Student: The target is Immunity protein 22 from Paenibacillus: MDKDLTDESRVSLWLGSWSSEEAAQAYVEGSYTEDGDYVPSPFERDFAFRYDPDFIELNFKETPAADWESLLQGHSYDEEIIPAFMEEIGPLSRSFNTVILVYNLAYDAEHLRSGTAAGELEYIGQAAYD

The starting nanobody, numbered sequentially like the target, is: QVKLEESGGGLVQAGRSLRLSCAASEHLYKIYALGWFRQAPGKERESVAVIKYISGGTSYADSVKGRFTISRDNAKKTLYLQMNSLKPEDTAVYYCAAIKDREGNVDSWGQGTQVTVSS

The predicted pose of the binder on its target:
Amino acid sequence: MDKDLTDESRVSLWLGSWSSEEAAQAYVEGSYTEDGDYVPSPFERDFAFRYDPDFIELNFKETPAADWESLLQGHSYDEEIIPAFMEEIGPLSRSFNTVILVYNLAYDAEHLRSGTAAGELEYIGQAAYD
Amino acid sequence: QVKLEESGGGLVQAGRSLRLSCAASEHLYKIYALGWFRQAPGKERESVAVIKYISGGTSYADSVKGRFTISRDNAKKTLYLQMNSLKPEDTAVYYCAAIKDREGNVDSWGQGTQVTVSS
């Protein structure tokens, strides 16, 4: 399904627990066939959407964290998005070692969770960043 | 007003290295990419290296591939250009730029730093 969720005023957030940085990075990587046809990443397939690879940001932590500052500090626009997610979502109930942000995209929450042998991912929500 | 400030230029012998830095005076807002450009005397300004602001994807001019590396430190709000195996043809004023969109429109330019490569 190739719906258009582009919204330049929004950023969408997923948090997860992954076995390694390499596994998390592979989860978000798309590819191309020899004929040039796009093969969606597992992330795109599991959550039934497309995103612009120029606007995804991934961070993997050796030590899981449960607070917004520890999770999001150092990400693009962190001074704006940390307070925005704190306001929109409130305190988190568990810790995560993996952060995935997709900028300029308003995910429609069609799927909330995914899981593989290498890790799991939860859609947390979206926030304004303008 | 965002101001970009380059540093690290100078006179260097061919075959040697320099590292250029570019610092922003304020937080860069909704920038598509950051880049290094250069202009040699009597020539048009040309793109040297670009890094996508969010994803970190890089691209290079053919003349510098394998010799130059662009990188960014988000925490320090600093853009770098590592220039190895310098040639006299690399002599130019180097500018950092904040690129606002996919079409390559530049939001802000630095003042430039001179790089001179002697044989």

Tutor: None of these binders has been made or tested; structures and outcomes alike are predictions.

Student: What does K30R, in the binder's CDR1, do to binding?

Tutor: Predicted binding becomes weaker. Lys30 hydrogen-bonds to the backbone of target Glu8, rests against Tyr129 and Asp130, and bonds to Tyr77 through its own backbone. Arginine trades these contacts for salt bridges to Glu8 and Asp130, while binder Leu28 picks up a backbone bond to Tyr77. The new charge pairs apparently don't repay the rearrangement.

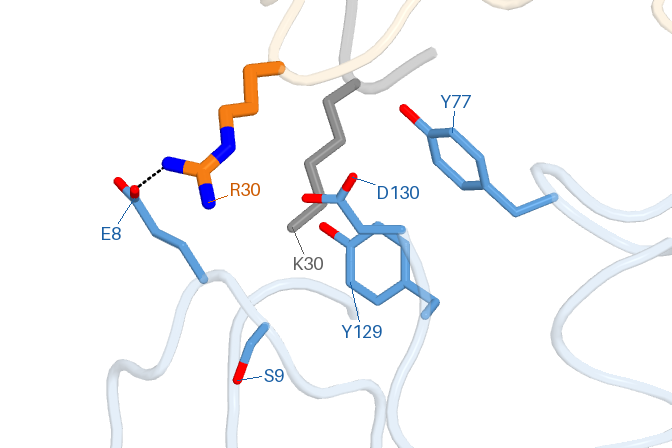
K30R near target Glu8, Tyr77 and Asp130, with the old side chain gray, the new one orange and target residues blue. Each close-up shows one of several predicted models, with close polar atoms joined by dashes; the discussion ignores those that don't recur across predictions.

Student: Suppose Y29H and K30Y go in together. What happens?

Tutor: Modelled binding decreases sharply. Binder Tyr29 lies against target Tyr77 and Asp130, next to Lys30's hydrogen bonds. The variant has no reliable placement, so its contacts are unknown and neither swap can be blamed alone.

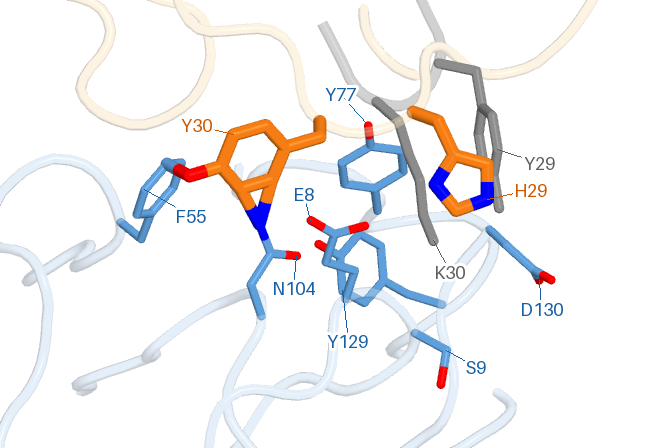
Y29H and K30Y with target Glu8, Tyr77, Tyr129 and Asp130.

Student: Does the binder attach better after S55D, in CDR2?

Tutor: No, it is predicted to attach far less well. Ser55 sits against target Asp54, their backbones hydrogen-bonded. The variant's position is uncertain, but placing one carboxylate beside another plausibly causes repulsion.

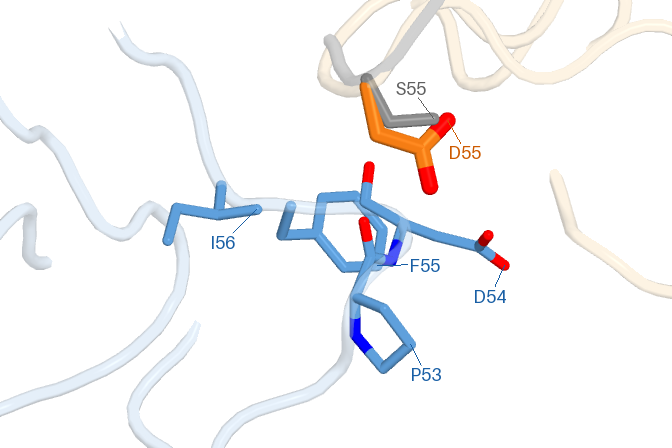
S55D laid onto the earlier design's pose, beside target Pro53, Asp54 and Ile56.

Student: Is Y29S with K30R a help, a hindrance, or neither?

Tutor: Neither, really, in the predictions, so the starting design remains the current lead. The small Ser29 only grazes target Tyr77 and Asp130. Arg30 forms a salt bridge with Asp130 and, unlike in the first round, keeps lysine's hydrogen bonds to Glu8 and Tyr77. That may offset the missing ring.

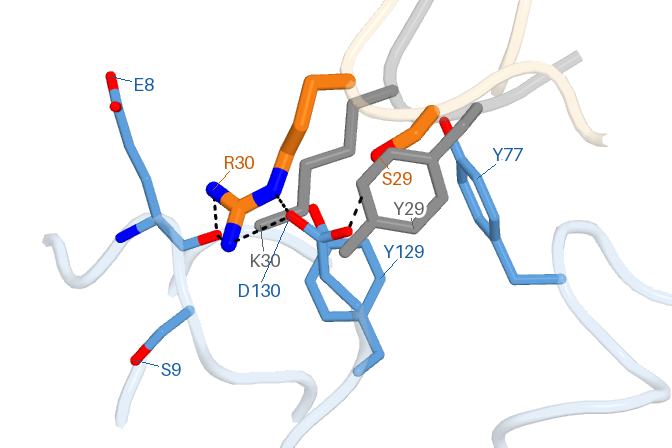
Y29S and K30R with target Glu8, Tyr77 and Asp130.

Student: Which way does binding move with H27Q in CDR1 and K52A in CDR2?

Tutor: Steeply downward, as computed. His27 hardly reaches target Glu79, whereas Lys52 forms a salt bridge with target Asp54. Losing that charge pair is the likelier cause, though the swaps come together and yield no dependable structure.

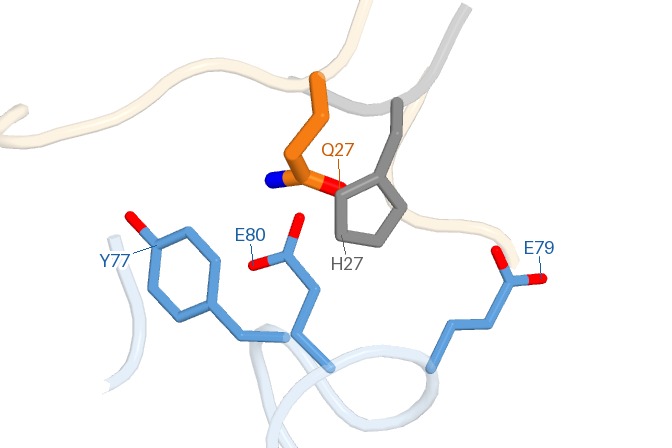
H27Q near target Tyr77, Glu79 and Glu80.

Student: L28P in CDR1 with R102K in CDR3: tighter, looser, or the same?

Tutor: Tighter, by prediction, and this becomes the current lead. Pro28 only brushes target Tyr77, as leucine does, and Lys102 keeps arginine's salt bridges to target Asp52 and Asp54. The contacts don't explain the gain. Proline might stiffen the loop, but either swap could be responsible.

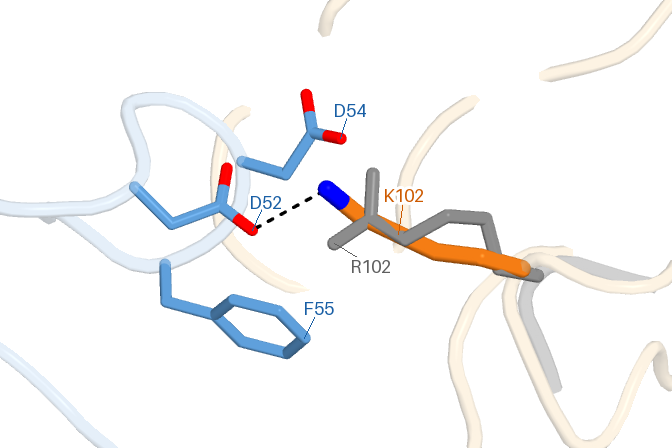
R102K beside target Asp52, Asp54 and Phe55.

Student: What consequence does K102N have for that new lead?

Tutor: Binding is expected to weaken. Neutral, shorter asparagine loses the salt bridges to target Asp52 and Asp54 and finds no lasting contact. This suggests the acidic loop favors a long, positive side chain here. Lys102 stays.

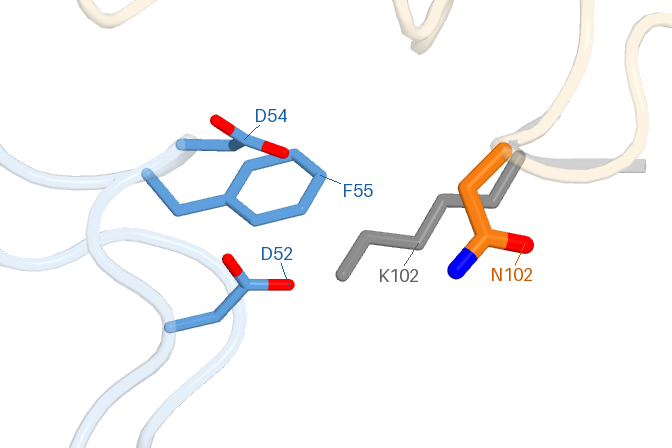
K102N beside target Asp52, Asp54 and Phe55.

Student: What happens if K30R is paired with I54V, in CDR2?

Tutor: Predicted binding decreases. Binder Ile54 nestles against target Phe55, Ile56, Glu57, Tyr77 and Tyr103, and the smaller valine no longer reaches Ile56 or Tyr77. Arg30 gains a salt bridge to target Asp130 and contact with Ser9, but loses Tyr129. Either swap may contribute.

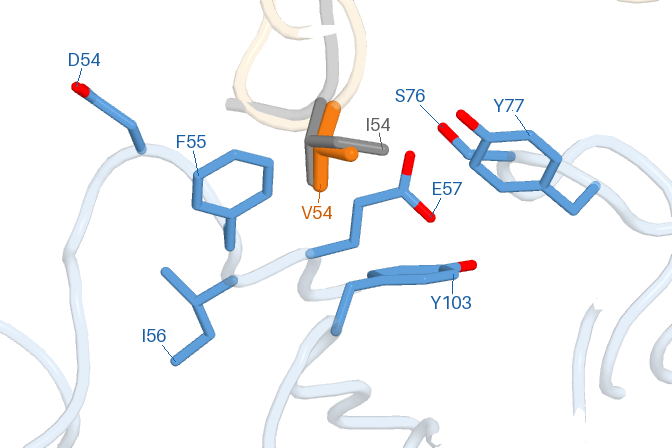
I54V among target Phe55, Ile56, Tyr77 and Tyr103.

Student: Does the binder attach better with Y32S in CDR1 and Y53R in CDR2?

Tutor: No, modelled attachment is much poorer. Tyr32 hydrogen-bonds to target Asp54 and leans on Phe55, while binder Tyr53 lies by target Tyr77. Removing both rings probably strips away useful surface, although no trustworthy arrangement emerges to confirm it.

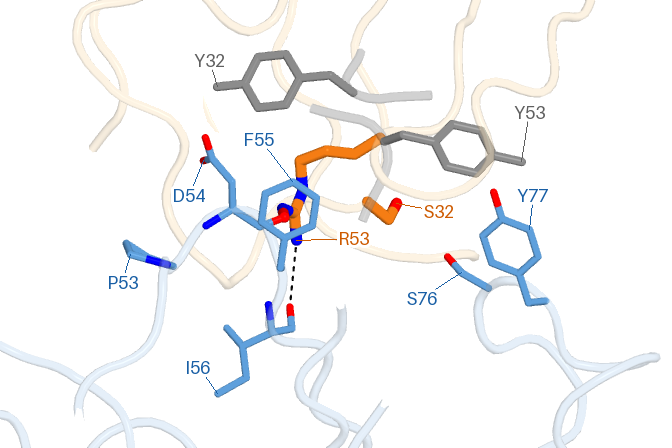
Y32S and Y53R with target Asp54, Phe55, Ser76 and Tyr77.

Student: What is the verdict on Y32R with I54P: help, hindrance, or neither?

Tutor: A large predicted hindrance. Arginine replaces the ring that meets target Asp54 and Phe55, and proline may distort CDR2 where Ile54 touches the target's aromatic residues. Both ideas are inferences, since the variant can't be placed with confidence.

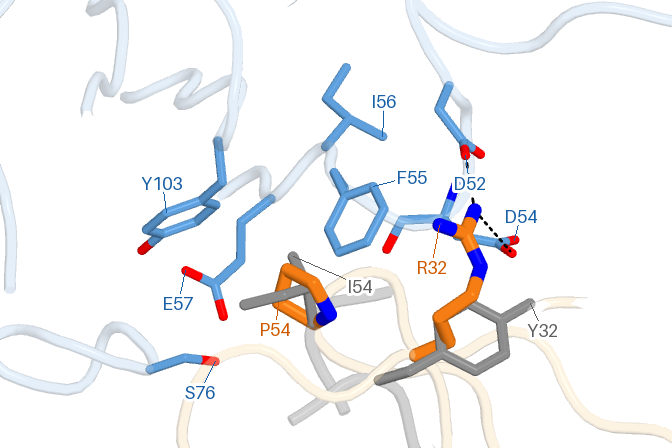
Y32R and I54P with target Asp54, Phe55 and Tyr103.

Student: For I54L with S55D, in which direction does binding go?

Tutor: Downward: computed binding deteriorates greatly. Ile54 meets target Phe55, Tyr77 and Tyr103, and Ser55 meets target Asp54, but their replacements' contacts are unresolved. S55D alone is already very damaging in the starting design, so this round says little about leucine.

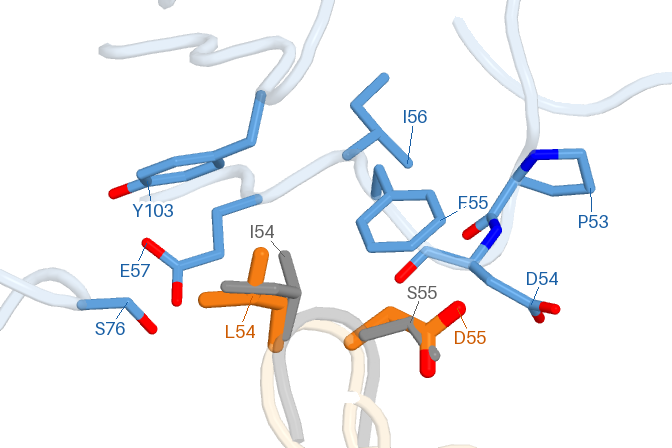
I54L and S55D laid onto the earlier design's pose, near target Asp54, Phe55 and Tyr103.

Student: And I54Y alone: tighter, looser, or the same?

Tutor: Tighter in the predictions, so it joins Pro28 and Lys102 in the current lead. Tyrosine keeps contact with target Phe55, Glu57, Tyr77 and Tyr103, trades Ile56 for Ser76, and adds a hydrogen bond to Tyr77. Binder Ser55 also gains a backbone-to-backbone bond with Ile56. A ring with a polar tip seems well suited to this aromatic patch.

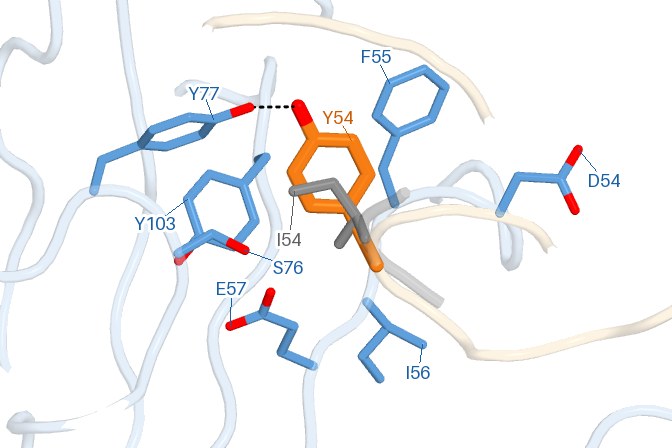
I54Y among target Phe55, Ser76, Tyr77 and Tyr103.

Student: What do Y32G and K102Y together do to binding?

Tutor: It is predicted to become far weaker. Glycine removes the side chain lying on target Asp54 and Phe55, and tyrosine lacks the charge that pairs Lys102 with Asp52 and Asp54. No clear binding position results, perhaps because both swaps undermine the hold on the same loop.

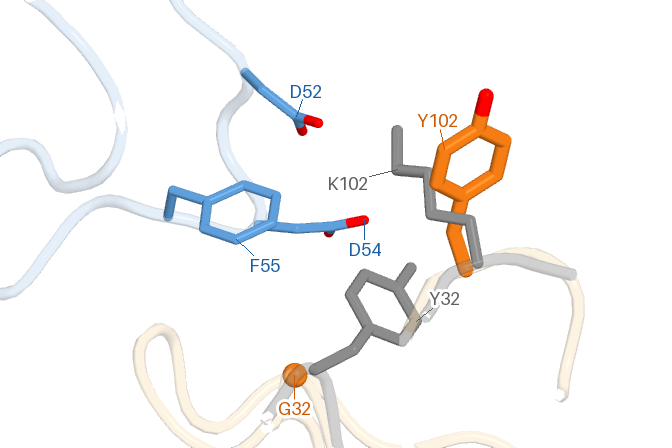
Y32G and K102Y laid onto the earlier design's pose, by target Asp52, Asp54 and Phe55.

Student: Suppose CDR2 takes Y53Q and S55N. What happens?

Tutor: Modelled binding increases, and both swaps enter the current lead. Tyr53 by now only skims target Ser76 and Tyr77, whereas Gln53 hydrogen-bonds to Ser76. Asn55 exchanges serine's contacts with target Asp54 and Ile56 for a hydrogen bond to the backbone of Pro53. Binder Tyr54 and Lys102 also settle against Asp54, though Tyr54 leaves Glu57. Neutral amides may suit this surface by bonding without adding negative charge, but the credit can't be divided.

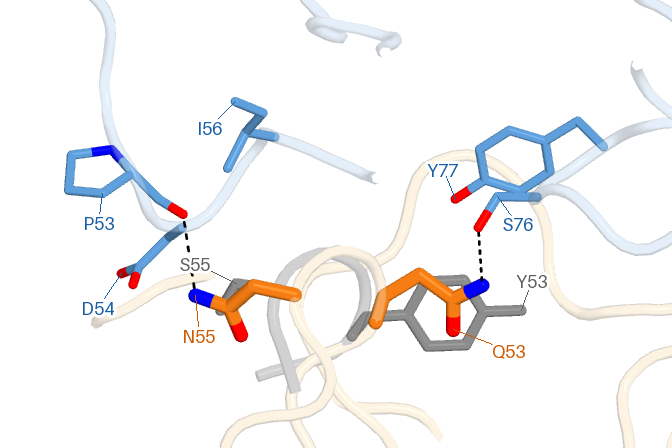
Y53Q and S55N with target Pro53, Asp54, Ser76 and Tyr77.

Student: Does the binder attach better after Y29N and Y54V?

Tutor: No, it is expected to attach far less well. In the current lead, Tyr29 touches target Tyr77, Glu80, Tyr129 and Asp130 and bonds to Tyr129's backbone; Asn29 offers only a backbone bond to Tyr77. Val54 meets target Phe55, Ile56 and Tyr103 but loses Asp54, Ser76 and Tyr77. Binder Lys30 also loses its bond to Tyr77, and shifted contacts from Gln53 and Asn55 apparently don't compensate.

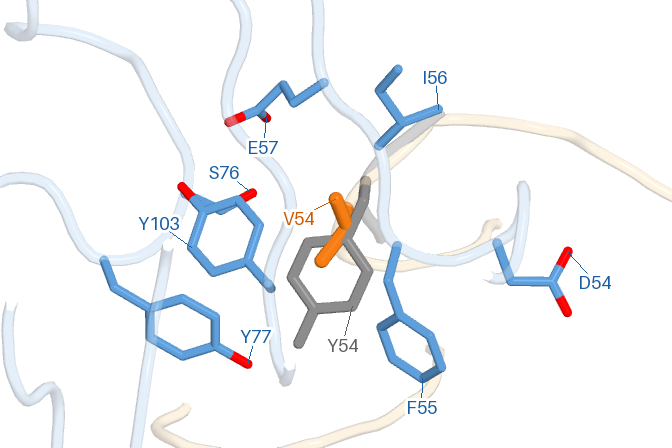
Y54V among target Phe55, Ile56, Tyr77 and Tyr103.

Student: Which design is best overall?

Tutor: The one carrying L28P, Y53Q, I54Y, S55N and R102K. It has a confidently modelled interface and is predicted to bind far better than the start: QVKLEESGGGLVQAGRSLRLSCAASEHPYKIYALGWFRQAPGKERESVAVIKQYNGGTSYADSVKGRFTISRDNAKKTLYLQMNSLKPEDTAVYYCAAIKDKEGNVDSWGQGTQVTVSS

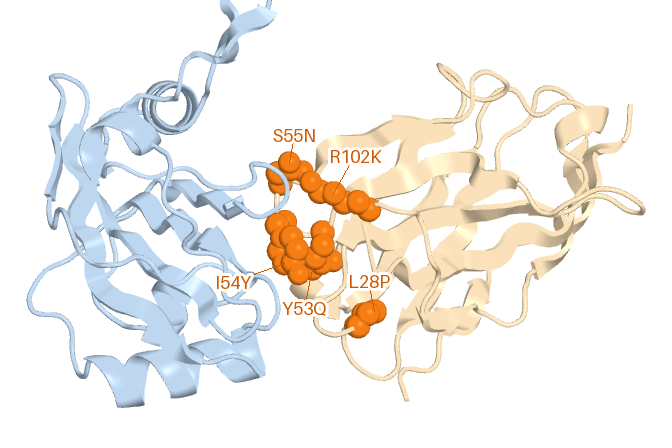
The final complex, with the target pale blue, the binder pale orange and side chains that differ from the start as orange spheres.

Student: So what does this target want from a binder?

Tutor: The predictions favor positive side chains at binder positions 52 and 102, facing the target's acidic loop around Asp52 and Asp54, with binder Tyr32 alongside. They favor tyrosine at 54 against target Phe55, Tyr77 and Tyr103 and, as a pair, neutral amides at 53 and 55. In CDR1, Tyr29, Lys30 and the backbone of Ile31 engage target Tyr77, with Lys30 also reaching Glu8 and Tyr129, though Ser29 with Arg30 is tolerated in the starting design.

They argue against aspartate at 55, asparagine at 102 and arginine alone at 30. Replacing Tyr32 or Lys52, or putting valine or proline at 54, also looks unfavorable, although that evidence comes only from paired swaps.